Shaping a nanobody against a bacterial sugar transferase

A threonine sits on one of the target's helices, offering both a hydroxyl group for hydrogen bonds and a methyl group for packing, and the starting nanobody's CDR2 loop gathers around it. The target is N-acetylglucosaminyldiphosphoundecaprenol N-acetyl-beta-D-mannosaminyltransferase from Eubacteriales, possibly just one domain of it. Every structure here is modelled, and every effect on binding is a computed judgment of that modelled interface, not a measurement.

Target sequence: MFTKLLKYNVFNGSKMELMEYIEKFPKVNIVSGNPEVLYNGLKDNLLLTSFTASRSVIIPDGIGTLLASKIVKVPIKEKIAGIEIMEDVIKKCSRENKPIYLLGAKQETLEGCKENLKRKYPEVNIAGSHNGYFDLENCEDIVCDIKESNAYALFVAMGAPKQDIFIARNMDILPCRVYMGVGGSFDVLAGKTKRAPKWMIELGLEWLYRVCKEPYRIKRLSSIPKFLLKVAEYNKK

Starting nanobody: QVQLQESGGGLVQAGGSLRLSCAVSGITVSSADMYWYRQAPGKQRELVAIINAAGFIYYADSAKGRFTISRDNTKNTVYLQMDNLKPEDTAVYYCNAAAAPSEYWGQGTQVTVSS

Folding the sequences together gives this model.
């Protein structure tokens, strides 16, 4: 059910198996396990302790992670896109009348995401939201807002590492059951960015599509070779 | 069922040391993510240190270099060694255990650092 990459245990199963697995947790952090996120964890002890915690489930959310699994000869069978898991959790919450909280993005993107989610999932209960423009060192009012919302699931779209740091610092004092850093998923849900064509997603080329559409992502290309080299060196030991 | 009992708090002069203990029953500390938190009067509870089930350790900036978290699996106990204490370290210190399916808190132990 897991492939060990560096110090991490990365989920190795289907989306259905993942959704069943996370139900066993009364509190869970669903971690986007792409090369950039996992590499950041090697450089920050808070993130390392969070990503290796018993309540964290690292999903294989990137072609670089799948390639790394082949290097260690325990291949991950299926890439699991974070936005797809986010929507599966929201769908489940809507059916079960469980509230969600959306934290992150620019205000207009956040509002568009909320509108589109309500349109797609009419029974969704968005109990609260806040844009992602705040100081992590001084965010007590936001933490209180999340507590008072009684949200079951918290989605954080502030990019790596900021979103993962927020979760790592606050998960123990927040009452939410599901925590997930979702990166640019609010932009996609708001209609500001398109997902890659299905053939690109199935070939693991969604990262390339996004770099072509959003050139500022070019520095993420360097994380894949660095990550793969790190995995190869670690595997020899 | 699961109980966390903090001890080792008290009054100490600035520059002094204390060792806090968190005795755990009902779960095994080596299988849990173990945390120390503190809460000063009028302030929110803040993270101090982590030792997770995998054995990785984190310290908050306020604790780094002065505090050491450790565990003794034979005594099922987690420690926080606090050295070079400052008046701003005055707080109630809480032990927390996160082990699926639940999380557990201790009652807290008062640490008071006099100038």

Numbering runs sequentially along each chain, with no antibody scheme. The threonine is the target's Thr49, and a neighboring target loop carries Ala53, Ser54 and Arg55. Each step changes the incumbent, the best design so far.

Problem: What happens if the binder's aspartate 33 goes to tyrosine in CDR1, and asparagine 52 to proline in CDR2?

Solution: The pair is expected to hurt badly. Asp33 hydrogen bonds to the side chain and backbone of the target's Ser54, while Asn52 bonds to the target's Thr52 and the backbone of Thr49. The variant has no reliable pose. Tyrosine is much bulkier than aspartate and proline cannot donate a hydrogen bond, so either could be responsible. The starting design stays.

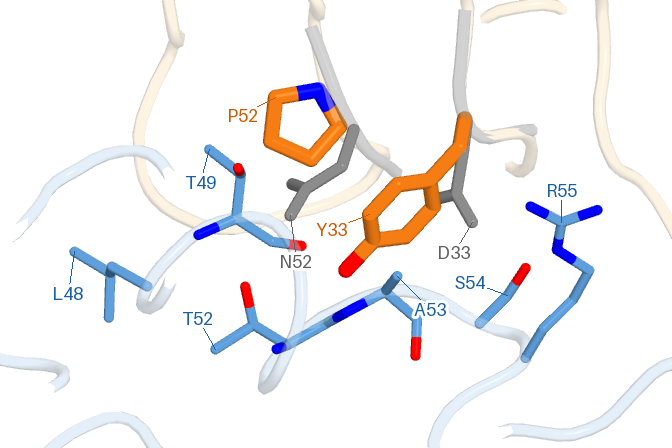
Aspartate 33 to tyrosine and asparagine 52 to proline, overlaid on the earlier pose near target Thr49, Thr52 and Ser54, with old side chains gray, new ones orange and target residues blue. Here and below, any dashes link polar atoms that lie close in one sampled model; a bond that most other predictions lack is treated as absent in the text.

Problem: How does the binder fare with isoleucine 57 to tyrosine, in CDR2?

Solution: This is expected to hurt a great deal, and it is dropped. Ile57 only grazes the target's Asn45 and Thr49, yet with tyrosine the binder cannot be placed with confidence. Such light contacts do not explain so large a loss.

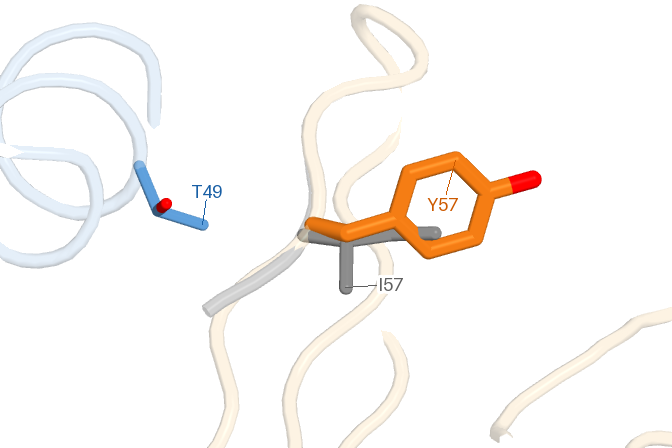
Isoleucine 57 to tyrosine, beside target Thr49.

Problem: What about isoleucine 57 to valine, together with serine 102 to glutamate in CDR3?

Solution: Again the changes are expected to hurt severely, so the incumbent stands. Valine trims a carbon from a side chain with little target contact, and glutamate adds a charge where Ser102 brushes the target's Pro26. No trustworthy pose emerges, and the blame cannot be divided.

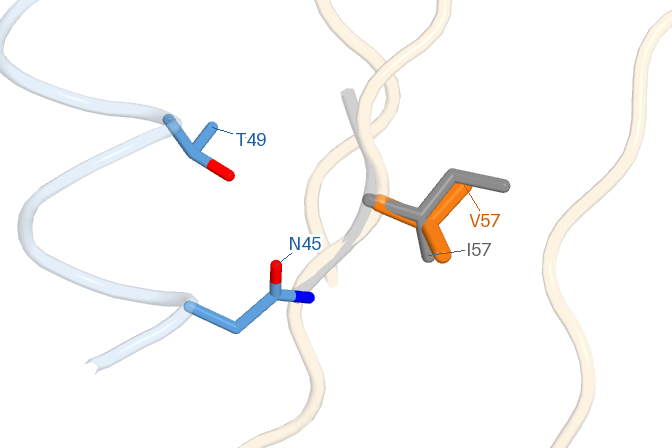
Isoleucine 57 to valine, near target Asn45 and Thr49.

Problem: What is the effect of tyrosine 35 to isoleucine, in CDR1?

Solution: It is expected to hurt, and tyrosine stays. Tyr35 hydrogen bonds to the target's Arg55 and rests against Asp172. The variant's pose is uncertain, but a short hydrocarbon side chain is probably a poor partner for these charged residues.

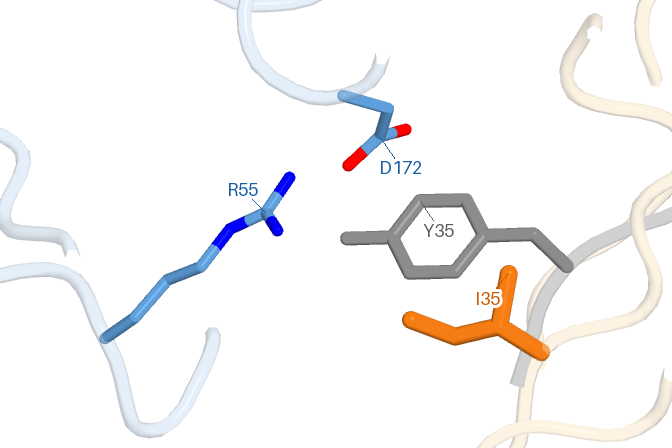
Tyrosine 35 to isoleucine, with target Arg55 and Asp172.

Problem: What comes of tyrosine 58 to glycine in CDR2, plus glutamate 103 to serine in CDR3?

Solution: Together they are expected to hurt heavily, and neither is kept. Tyr58 lies against the target's Asn45, Leu46 and Thr49. Glu103 forms salt bridges with the target's Lys27 and Arg55, though it also sits near the like-charged Asp172. The variant gives up both a packing ring and a paired charge, and either loss might explain why it finds no dependable pose.

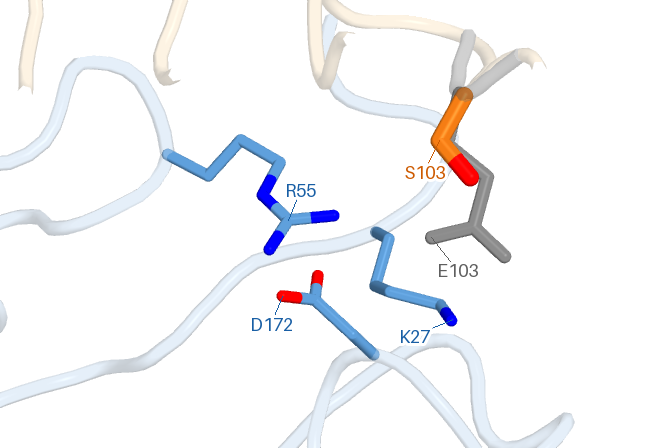
Glutamate 103 to serine, overlaid on the earlier pose with target Lys27, Arg55 and Asp172.

Problem: How does CDR3 respond to alanine 98 to glycine and serine 102 to arginine?

Solution: This pair is expected to help, and it makes the new incumbent. Ala98 packs against the target's Arg55, whereas Gly98 has no lasting contact. Arg102 only skims the target's Pro26, as serine does. The gain appears elsewhere, with the binder's Trp105 settling against the target's Asp172. Perhaps the loop sits more comfortably, but neither change can claim the credit alone.

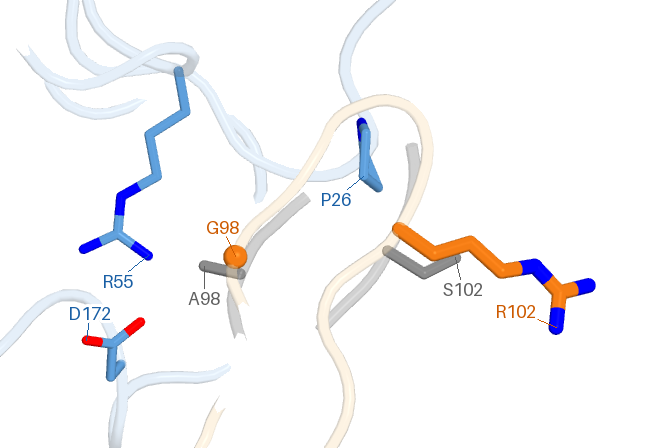
Alanine 98 to glycine and serine 102 to arginine, with target Pro26, Arg55 and Asp172.

Problem: What does alanine 100 to glycine do, in the same loop?

Solution: It is expected to hurt, and the incumbent holds. Ala100 has no steady contact in the incumbent, while Gly100 lightly touches the target's Tyr21, Phe25, Ser54 and Arg55 in a shifted pose. The backbones of the binder's Ile57 and Gly98 gain hydrogen bonds to the target's Asn45 and Ser54, respectively, and Pro101 meets the target's Lys24. But the binder's Tyr35 loses its bond to Arg55, Tyr58 leaves Asn45, and Gln44 leaves the target's Glu140. The trade seems not to pay here.

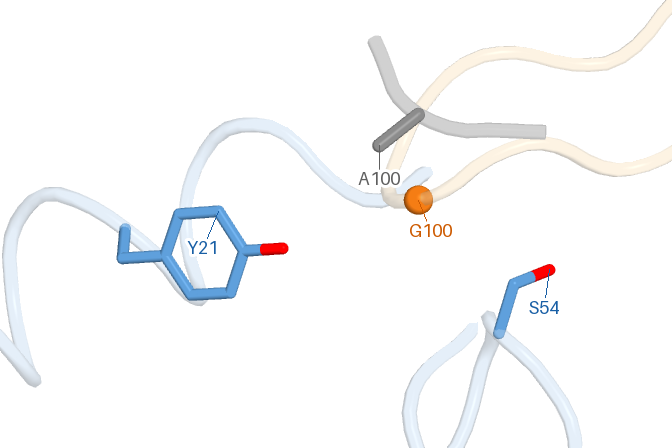
Alanine 100 to glycine near target Tyr21 and Ser54, with the old binder overlaid on the new pose.

Problem: And asparagine 52 to threonine, in the binder's CDR2?

Solution: This is expected to hurt sharply, so it is set aside. Asparagine's hydrogen bonds to the target's Thr49 and Thr52 dwindle to faint contacts, plausibly because threonine is shorter. The pose moves, bringing the same backbone bonds as in the last step and a bond from the binder's Gln44 to the target's Lys147. Meanwhile Gln44 leaves Glu140, Tyr58 leaves Asn45, and the binder's Glu103 loses its salt bridge to Lys27.

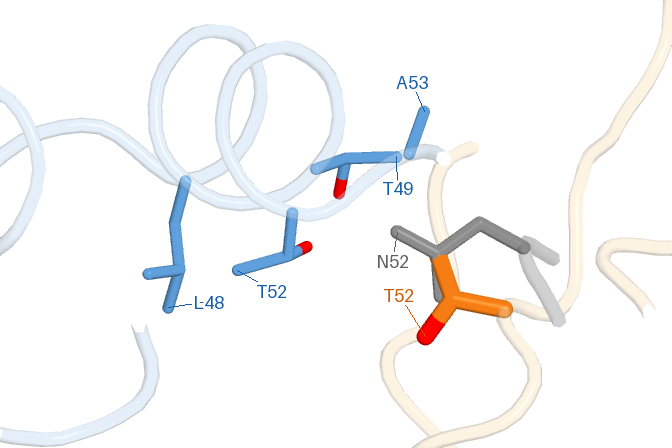
Asparagine 52 to threonine, with target Leu48, Thr49, Thr52 and Ala53.

Problem: What if asparagine 52 to threonine and alanine 100 to glycine come together, along with alanine 53 to isoleucine in CDR2?

Solution: The combination is expected to help, and all of it is carried forward. The pose shifts, and the binder's Thr52 packs against the target's Thr49 in place of asparagine's hydrogen bonds. Gly100 bonds through its backbone to the target's Ser54, which Ile53 just touches where alanine has no steady contact. The framework's Gln44 leaves Glu140 to bond with the target's Lys147 and the backbone of Ile173, against which it also packs. The Tyr35 bond to Arg55 and the Tyr58 contact with Asn45 are lost.

Two changes that are predicted to hurt separately thus belong to a better design. Ile53 might be the difference, or the other two might suit each other. No variant separates these explanations.

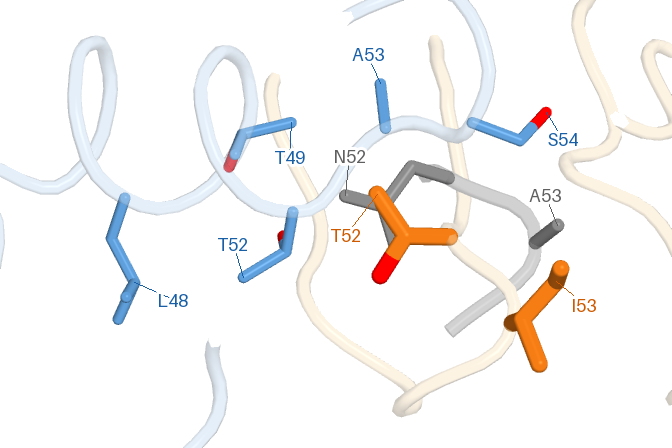
Asparagine 52 to threonine and alanine 53 to isoleucine, near target Thr49, Thr52 and Ser54.

Problem: How does phenylalanine 56 to arginine, in CDR2, play out?

Solution: It is expected to hurt considerably and is discarded. Phe56 packs against the target's Lys7, Leu48 and Thr52. Arginine still reaches Leu48 and gains a hydrogen bond to Asn45, but it puts a positive charge near Lys7, a likely source of repulsion. The binder's Gln44 also loses its hold on Ile173, although Tyr35 now packs against Arg55.

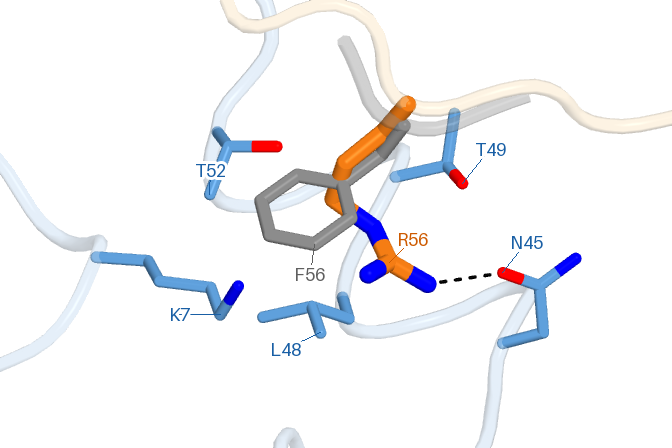
Phenylalanine 56 to arginine, with target Lys7, Asn45 and Leu48.

Problem: What follows from phenylalanine 56 to aspartate, with the binder's threonine 52 to asparagine?

Solution: These are expected to hurt greatly, leaving the incumbent in place. The ring's packing and the threonine's fit against the target's Thr49 are both at stake, and no convincing pose results. Aspartate may be costly to bury beside Leu48, or asparagine may no longer suit the shifted pose.

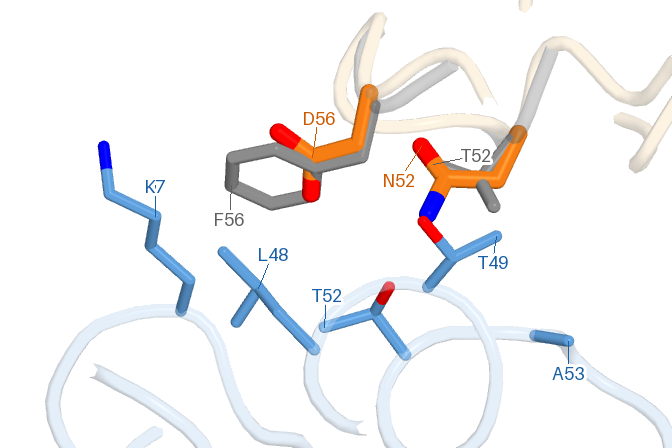
Phenylalanine 56 to aspartate and threonine 52 to asparagine, overlaid on the earlier pose near target Lys7, Leu48, Thr49 and Thr52.

Problem: What about proline 101 to serine and glutamate 103 to aspartate, both in CDR3?

Solution: The pair is expected to hurt badly and goes no further. Pro101 nestles against the target's Tyr21, Lys24 and Phe25, while Glu103 by now only grazes Pro26. The variant cannot be placed reliably. Losing a rigid, nonpolar ring beside aromatic residues is a plausible cause, though neither change is tested alone.

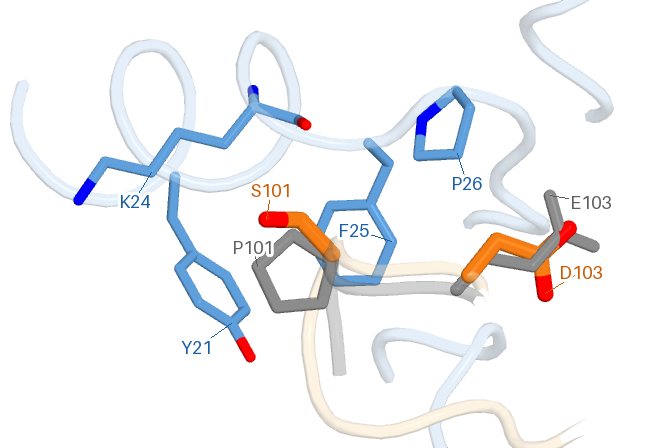
Proline 101 to serine and glutamate 103 to aspartate, overlaid on the earlier pose with target Tyr21, Lys24, Phe25 and Pro26.

Problem: What does phenylalanine 56 to asparagine bring to CDR2?

Solution: It is expected to help, and it becomes the incumbent. Asn56 gives up the ring's contacts with the target's Lys7 and Thr52, but hydrogen bonds to Asn45 and Thr49 while packing against Leu48 and Thr49. A compact, neutral amide seems to satisfy this helix's polar groups without the charge that arginine or aspartate brings.

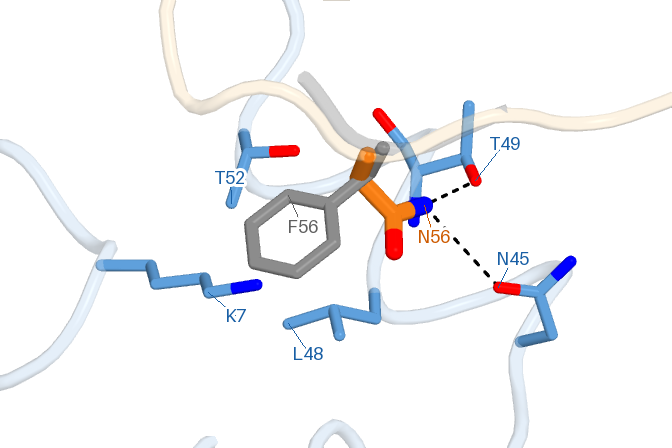
Phenylalanine 56 to asparagine, with target Asn45, Leu48 and Thr49.

Problem: How does the binder's threonine 52 to glutamine turn out?

Solution: It is expected to hurt a lot, so threonine stays. Glutamine keeps the packing on the target's Thr49, bonds to its backbone, and both packs against and bonds to the target's Thr52. Its neighbors pay, however: the binder's Asp33 comes off Ala53, Ile50 comes off Thr49, and Asn56 loses its bond to Asn45. The longer side chain may be propping the surfaces apart.

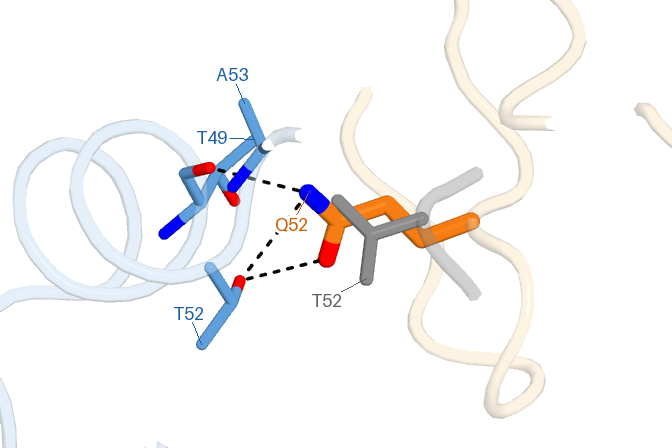
Threonine 52 to glutamine, with target Thr49, Thr52 and Ala53.

The best design overall is the incumbent that gains Asn56. It differs from the start by Thr52, Ile53, Asn56, Gly98, Gly100 and Arg102. Its modelled interface is confident, and it is predicted to bind far better than the starting nanobody.

Final nanobody: QVQLQESGGGLVQAGGSLRLSCAVSGITVSSADMYWYRQAPGKQRELVAIITIAGNIYYADSAKGRFTISRDNTKNTVYLQMDNLKPEDTAVYYCNAGAGPREYWGQGTQVTVSS

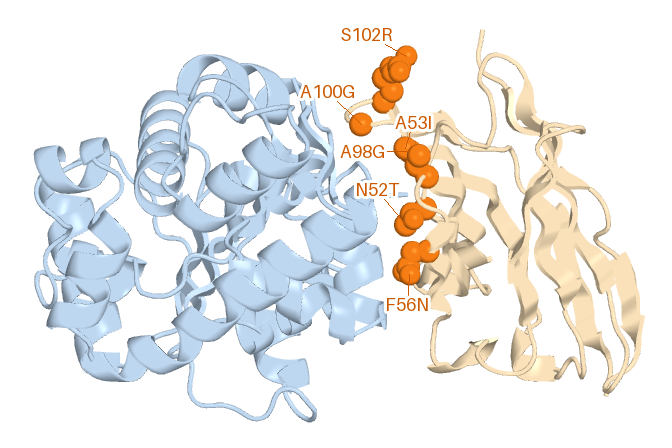
The whole final complex, with the target pale blue, the binder pale orange, and side chains that differ from the start as orange spheres.

The predictions favor a binder that closes around the target's Thr49, with Ile50 and a compact Thr52 for packing, a small neutral amide at 56, and the Tyr58 ring reaching across to Leu46. Ile57 is worth keeping, and its backbone bonds to the target's Asn45. At the target's Ser54, they favor a short hydrogen-bonding Asp33 and the backbones of Gly98 and Gly100. Pro101 supplies nonpolar packing against the target's Tyr21, Lys24 and Phe25. The framework offers polar partners too, Tyr37 for the target's Asp172 and Gln44 for Lys147 and Ile173.

They disfavor a positive charge at binder position 56, near the target's Lys7, as well as glutamine at 52, tyrosine at 57 and isoleucine at 35. Thr52 and Gly100 are favored only in company with each other and Ile53, so those are best carried as a set.